Designing a nanobody against a VapC family toxin

The target is a type II toxin-antitoxin system VapC family toxin from Verrucomicrobiota: MTVVLDTNAYSEWVRDGLWAEEIETATLLVIPAPVLGELRDGFLKGTRAAMNEKVLSALLESTMVAVASIGESTTHHYARFKNELRKMGKPIPTNDIWIAAIAHEVGGILLTSDAHFKYLPQVKTKLR

The starting nanobody, numbered sequentially along its chain, is: QVQLQESGGGLVQPGGSLRLSCAASGTGVRLLNMGWYRQAPGKERELVASILTLNIKVYAESVEGRFTISRDNVKNTLYLQMNSLKPEDTAMYYCRDIKTNSWGQGTQVTVSS

In silico complex, binder last:
Amino acid sequence: MTVVLDTNAYSEWVRDGLWAEEIETATLLVIPAPVLGELRDGFLKGTRAAMNEKVLSALLESTMVAVASIGESTTHHYARFKNELRKMGKPIPTNDIWIAAIAHEVGGILLTSDAHFKYLPQVKTKLR
Amino acid sequence: QVQLQESGGGLVQPGGSLRLSCAASGTGVRLLNMGWYRQAPGKERELVASILTLNIKVYAESVEGRFTISRDNVKNTLYLQMNSLKPEDTAMYYCRDIKTNSWGQGTQVTVSS
């Protein structure tokens, strides 16, 4: 089972132990590149950047963890999702559309606390 | 609720070793995201080591290479192996279950020449 984290799910897991059971049962944990960008932006705003980077680096060294990039095939999912959301009148932040496109492309279950991913039912999600 | 009990502290000479244990009990106990913390007199509590899901281990820079965190989910016990102990490691050591924010009562480690 492939599990995909959004930015809040990563932070909830590390700081609060949320999602720990879902992550334990995964055969592959996927971190979308936009999530890494958001995490590192957040680290630079705070006072614990070195420790936060150390935690993230330890995760990325695991053979069970992969970073998923935005590729050309990803752009087709992004465009389709963005147009579907526009037709519904339910715009969501641009990075979340990329995260959804990546989650769909890798066939993973997106762990999220953001209910707006429900507007894209083709994206498998576990919502808390 | 998870209940945590630390043991294994004591007085040790510099360069020595200790192994701390944290026994977990309670309904539905699983040791997933756990941490060891320490507090020296007059200082704030600080993270020493944590172990997350997928056996990901993170250490404070001051203890990296000397301390090893591990867990045994058959025994529901978290461990901290402390080698090459220094006087600066003197503190009360606490075990924490991150999900429930549960803490043990602590075990004292004293490193003195």

Every structure and outcome here is a computed prediction, and nothing has been measured in a lab.

1. Is predicted binding worse or better with Arg30His and Leu54Ile? Better. In the binder's CDR1, His30 trades arginine's salt bridge to target Glu24 for a hydrogen bond and packing. In CDR2, Ile54 keeps leucine's hydrophobic contacts with target Ile23 and Met64 but no longer reaches Leu29. These contacts do not clearly explain the gain, and both edits are carried forward.

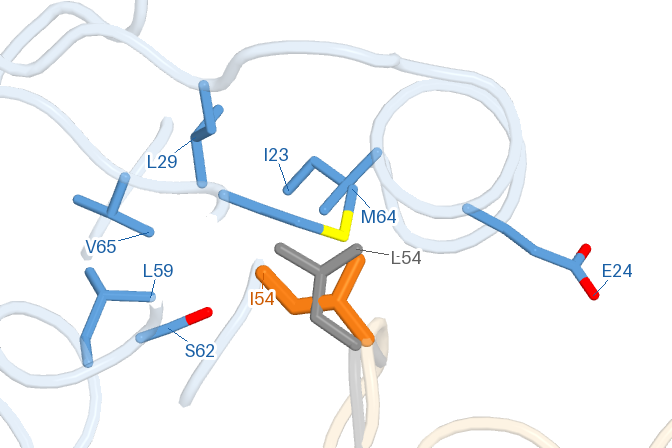
Leu54Ile near target Ile23, Leu29 and Met64, with the old side chain gray, the new one orange and target residues blue. Throughout, dashed lines are the polar contacts of just the one model drawn; the text counts only contacts that most of the models share.

2. Is the Leu32His and Ile54Val variant predicted to bind more tightly than the best design so far? No, far less tightly. His32 still lies against target Ala20, Glu21 and Glu24, and Val54 against Ile23 and Met64. With the partners unchanged, the cause is unclear, though a more polar ring and a shorter side chain may each bury less hydrophobic surface.

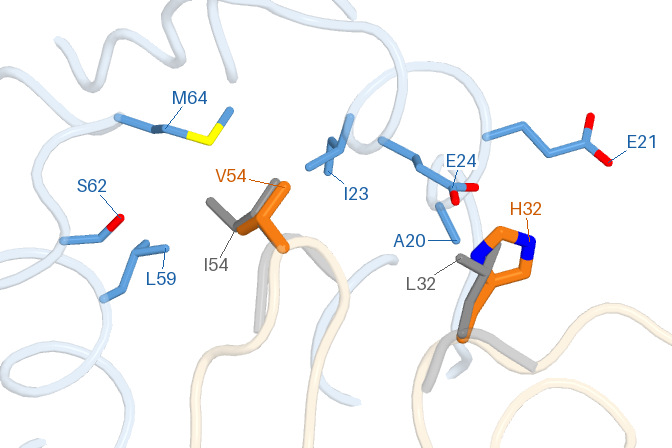
Ile54Val and Leu32His near target Ala20, Glu21, Ile23, Glu24 and Met64.

3. Is binding lost in the model with Leu32Tyr and Asn33Phe? Yes, it declines sharply, and the nanobody can no longer be placed reliably. The binder's Asn33 normally hydrogen-bonds to the backbone of target Trp13 and rests on Gly17. Phenylalanine's side chain cannot make that bond, and two aromatic rings may crowd this part of CDR1.

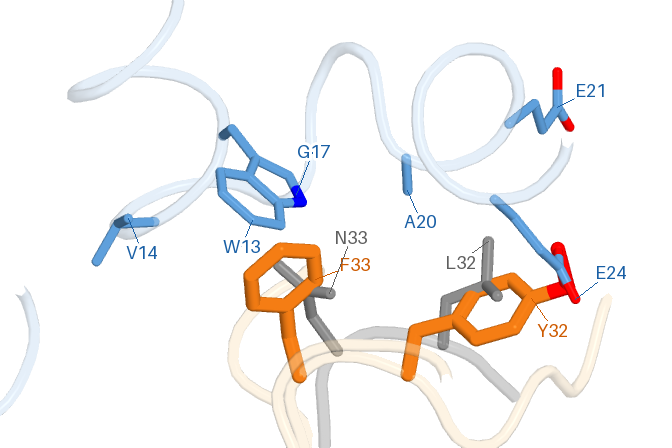
Leu32Tyr and Asn33Phe near target Trp13, Gly17, Ala20 and Glu21.

4. With Leu32His and Ile98Trp, is the nanobody expected to hold on as well as before? No, far less well. His32 keeps target Ala20 and Glu21 but loses Glu24. In CDR3, Trp98 touches target Val14 where isoleucine touched Asp16, and the binder's Lys99 leaves target Gly17. The large ring may displace the loop, but Leu32His could also be responsible.

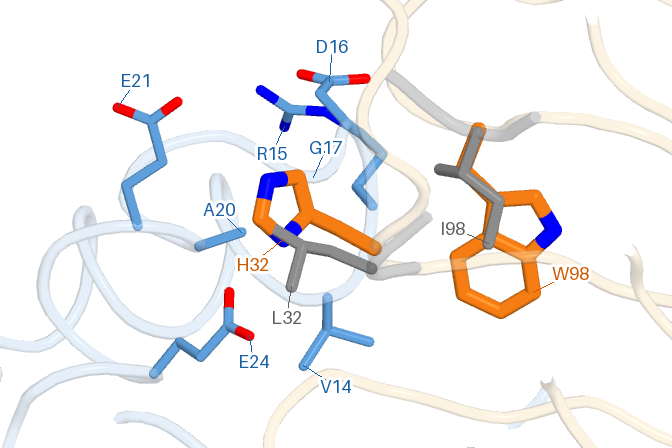
Leu32His and Ile98Trp near target Val14, Asp16, Gly17, Ala20 and Glu21.

5. Do Ile56Tyr and Ile98Met make modelled binding worse or better? Much worse, with no dependable binding arrangement. The binder's Ile56 had packed against Ala58 and Leu59 on a target helix, and its Ile98 against target Asp16. Compact, branched side chains may fit these spots better than a long phenol or a flexible methionine.

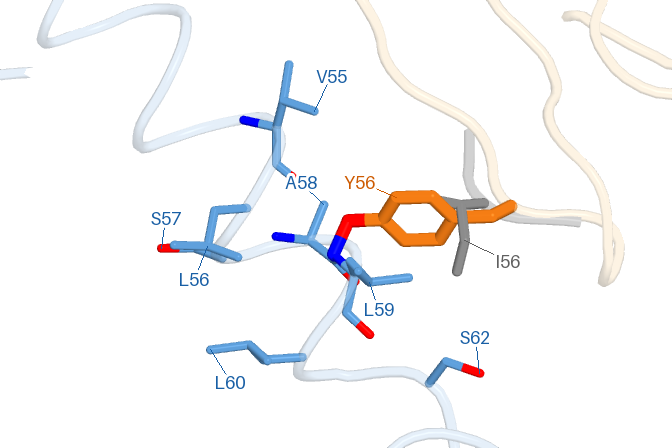
Ile56Tyr near target Val55, Ala58 and Leu59.

6. Do Leu52Ala and Val58Ala give tighter predicted binding than the best design so far? No, much weaker, and the nanobody's position becomes uncertain. In CDR2, Leu52 had covered target Trp13, while Val58 lay against target Lys54 and Val55. Trimming both to methyl groups probably removes useful hydrophobic packing.

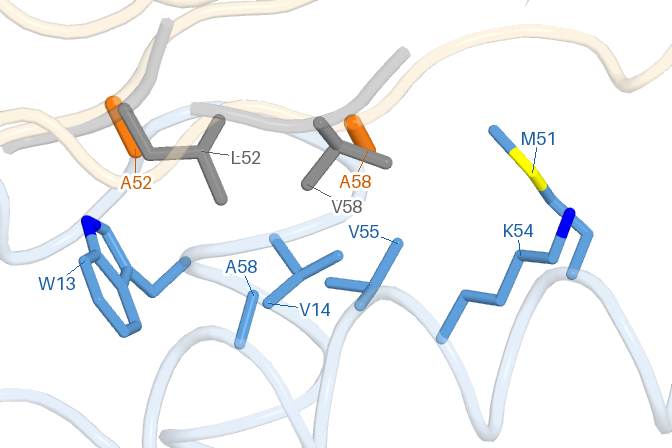
Val58Ala and Leu52Ala near target Trp13, Lys54 and Val55.

7. Do Thr53Ser and Lys99Tyr cost the design predicted binding? No, it gains. Ser53 keeps threonine's hydrogen bond to target Trp13 and its packing against Trp13, Ala20, Ile23 and Glu24, and adds a hydrogen bond to the Ala20 backbone. Tyr99 gives up lysine's salt bridge to target Glu21, keeps Gly17 and reaches Leu18. Meanwhile the binder's His30 switches from target Glu24 to Glu21, and its Ile54 backbone bonds to Glu24. Shedding a methyl may let CDR2 settle more snugly, though neither edit is tested alone. Both are kept.

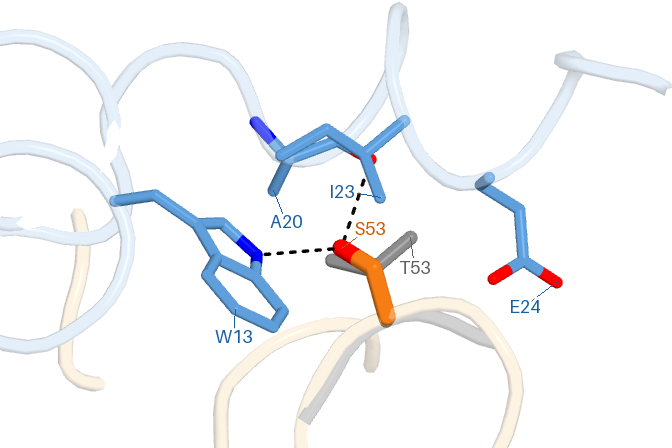
Thr53Ser near target Trp13, Ala20, Ile23 and Glu24.

8. Does the modelled grip stay as good with Asn33Val and Ser53Arg? No, it is far poorer, and no trustworthy complex emerges. The binder's Asn33 and Ser53 had both hydrogen-bonded to target Trp13. Valine has no polar side-chain group to offer, and arginine is probably too long for serine's niche.

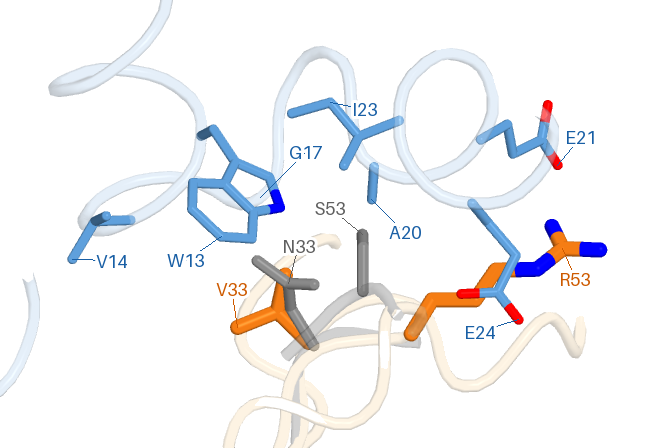
Ser53Arg and Asn33Val, laid onto the earlier design's pose, near target Trp13, Gly17, Ala20 and Glu24.

9. Is computed binding worse or better with Leu32Pro and Asn33Arg? Far worse, and how the proteins meet is left unresolved. Proline restricts the backbone and may bend CDR1 away from target Ala20, Glu21 and Glu24. Arginine can donate hydrogen bonds, but likely overshoots the Trp13 backbone that asparagine reaches.

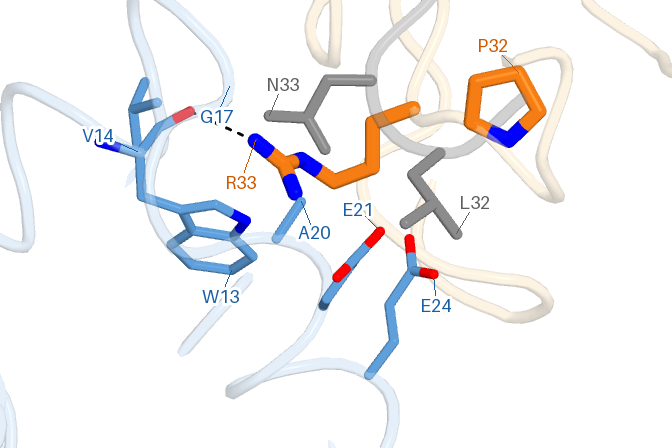
Asn33Arg and Leu32Pro near target Trp13, Gly17, Ala20 and Glu21.

10. Should the Asn33Gly and Ile98Arg variant bind more tightly than the best design so far? No, it is predicted to bind far less tightly, without a reliable placement. Glycine removes the side chain that bonded to target Trp13. Arg98 might in principle pair with target Asp16, which isoleucine only packed against, but nothing here shows such a benefit.

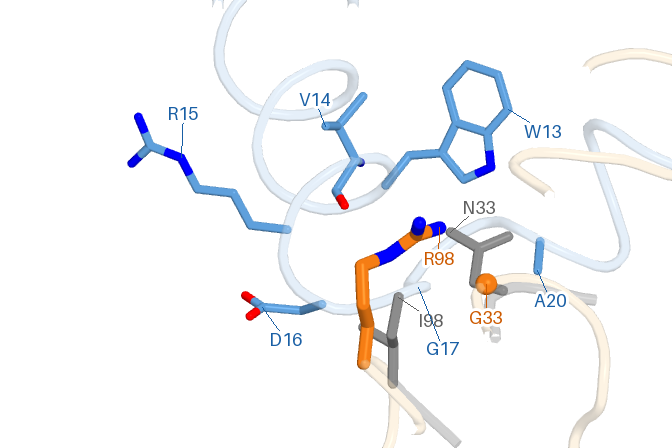
Ile98Arg and Asn33Gly near target Trp13, Arg15, Asp16 and Gly17.

11. Is predicted binding lost with Leu32Arg and Leu52Phe? Yes, it falls steeply. Arg32 retains target Ala20 and Glu21 and forms a salt bridge with Glu24, while Phe52 spreads from target Trp13 onto Val14 and Val55. Yet the binder's His30 loses target Glu21, and its Ser53 stops packing on Trp13. The larger side chains seem to win their contacts at their neighbours' expense.

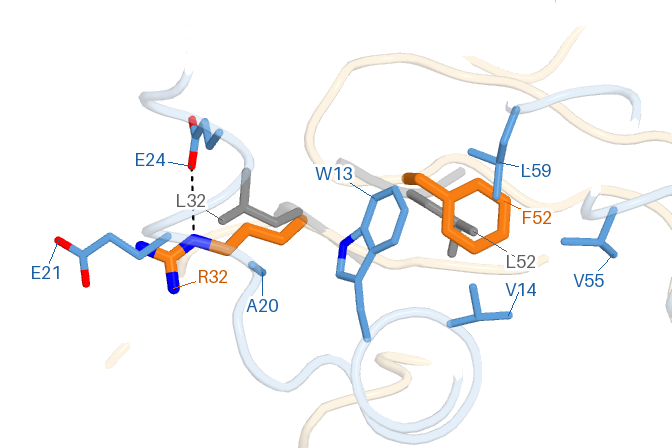
Leu32Arg and Leu52Phe near target Trp13, Val14, Glu21, Glu24 and Val55.

12. Does the Leu52Phe and Ile98His variant hold the target as well as before in the model? No, much less well, and its docking is uncertain. Rings replace the aliphatic side chains that met target Trp13 and Asp16. Phe52 has now fared badly with two different partners, which casts suspicion on its bulk without isolating it.

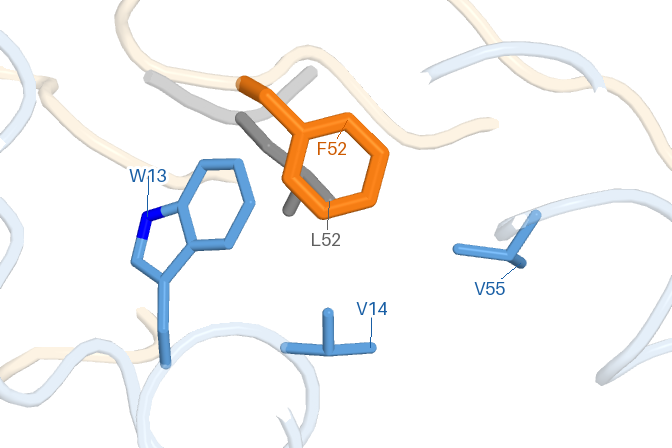
Leu52Phe near target Trp13, Val14 and Val55.

13. Is binding expected to be worse or better with Leu52Ile and Ser53Tyr? Much worse, with no convincing fit between the proteins. Isoleucine branches closer to the backbone than leucine and may meet target Trp13 differently. Tyrosine keeps a hydroxyl, but probably carries it too far out to repeat serine's bonds to Trp13 and Ala20.

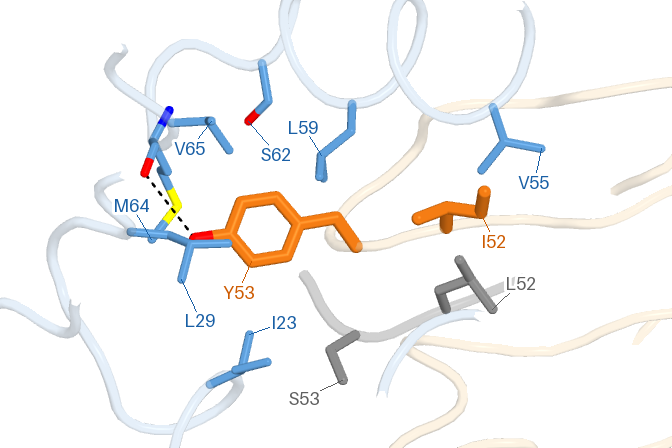
Ser53Tyr and Leu52Ile near target Ile23, Leu29, Leu59 and Met64.

14. Do Leu52Arg and Ser53His tighten predicted binding relative to the best design so far? No, they weaken it greatly, and the nanobody finds no clear position. Arginine brings a charge to the binder's hydrophobic contact with target Trp13. Histidine can hydrogen-bond, but its ring may not fit among target Trp13, Ala20, Ile23 and Glu24.

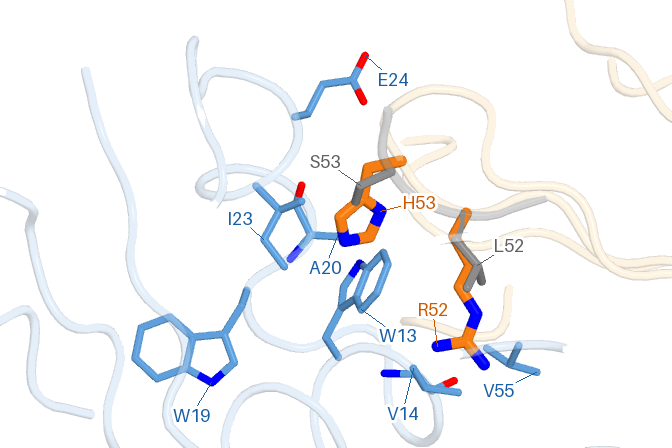
Ser53His and Leu52Arg, laid onto the earlier design's pose, near target Trp13, Ala20, Ile23 and Glu24.

15. Is modelled binding lost with His30Lys and Tyr99Gly? No, it improves. Lys30 still packs against target Glu21 and turns histidine's hydrogen bond into a salt bridge. Gly99 gives up tyrosine's packing on target Gly17 and Leu18, and only grazes Asp16 and Gly17. The charge pair may drive the gain, or CDR3 may benefit from less bulk. Both edits are carried forward.

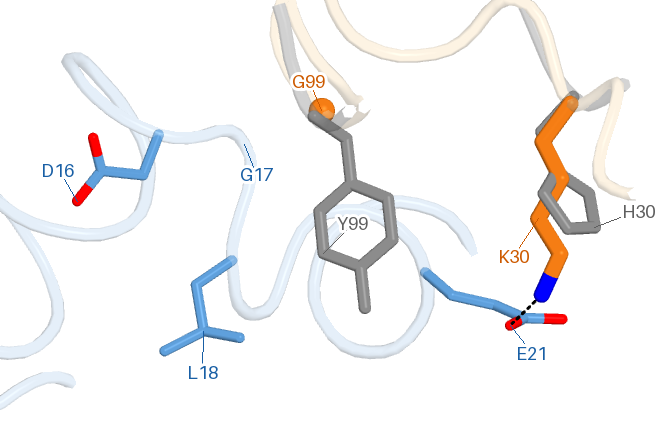
Tyr99Gly and His30Lys near target Asp16, Gly17, Leu18 and Glu21.

16. With Tyr59Glu and Gly99Ser, is the nanobody predicted to hold on as well as before? Yes, about as well. Binder position 59 bonds to target Lys54 through its backbone, so glutamate preserves that link. Ser99 adds a hydrogen bond to the target's Gly17 backbone, and the binder's Val58 picks up target Lys54. These additions bring no net gain, and neither edit is kept.

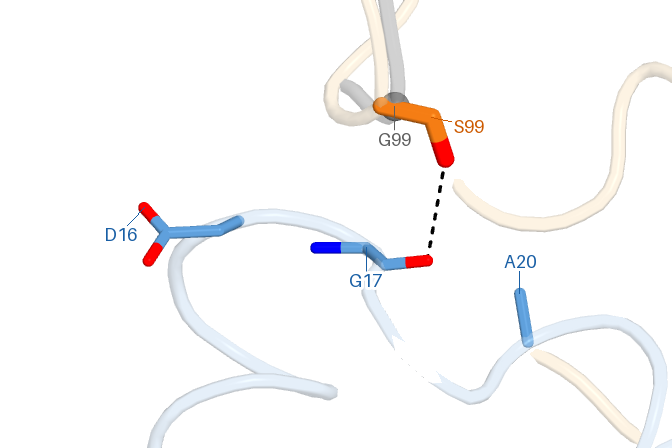
Gly99Ser near target Asp16, Gly17 and Ala20.

17. Is predicted binding worse or better with Ser53Lys and Ile54Arg? Far worse, and the complex cannot be modelled with confidence. Target Glu24 is nearby, but two long, positive side chains probably cannot replace serine's close hydrogen bonds and isoleucine's hydrophobic packing on target Ile23 and Met64.

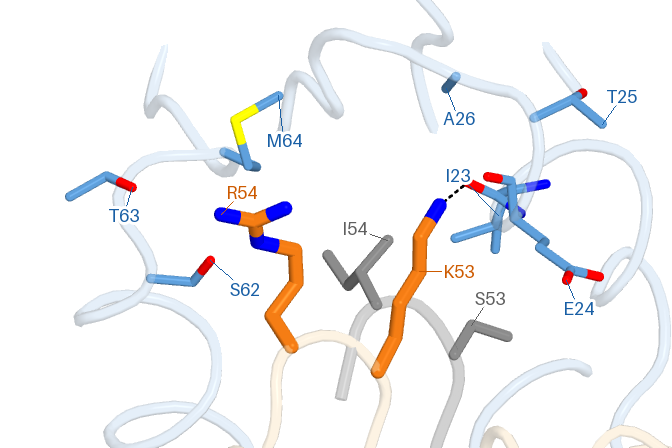
Ser53Lys and Ile54Arg near target Ile23, Glu24 and Met64.

The best design overall comes from trial 15 and differs from the start by Arg30Lys, Thr53Ser, Leu54Ile and Lys99Gly. It has a confidently modelled interface and is predicted to bind far better than the starting nanobody.

Its sequence is: QVQLQESGGGLVQPGGSLRLSCAASGTGVKLLNMGWYRQAPGKERELVASILSINIKVYAESVEGRFTISRDNVKNTLYLQMNSLKPEDTAMYYCRDIGTNSWGQGTQVTVSS

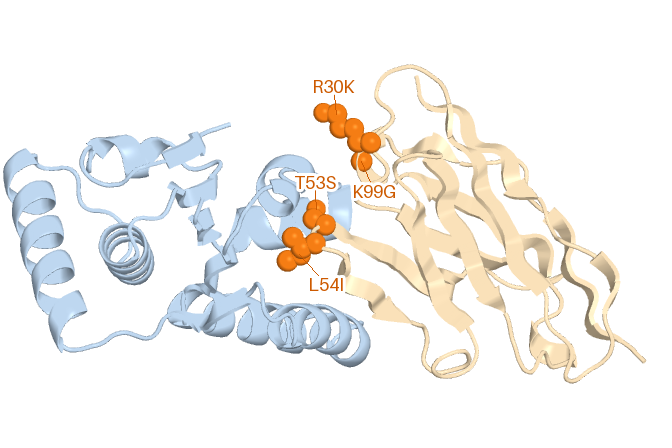
The whole final complex, with the target pale blue, the binder pale orange and the side chains that differ from the start as orange spheres.

What does this target want from a binder? The predictions favor a close fit around its Trp13, with Asn33 and a small hydroxyl-bearing residue at 53 supplying hydrogen bonds and Leu52 supplying hydrophobic cover. They favor aliphatic side chains around that centre: Leu32 against target Ala20, Glu21 and Glu24, Ile54 against Ile23 and Met64, Ile56 against Ala58 and Leu59, Val58 against Val55, and Ile98 against Asp16.

Charge is favored where it meets a partner without crowding this centre. The binder's Lys30 pairs with target Glu21, and its framework residues Arg71 and Glu64 pair with target Glu24 and Lys54. Binder position 59, which acts through its backbone, appears tolerant, and position 99 does well with little or no side chain.

The predictions argue against replacing Asn33, putting large residues at 53, introducing rings or charges at 32, 52 or 98, and trimming the hydrophobic residues of CDR2. Because every trial pairs two edits, each of these preferences is an inference from combinations.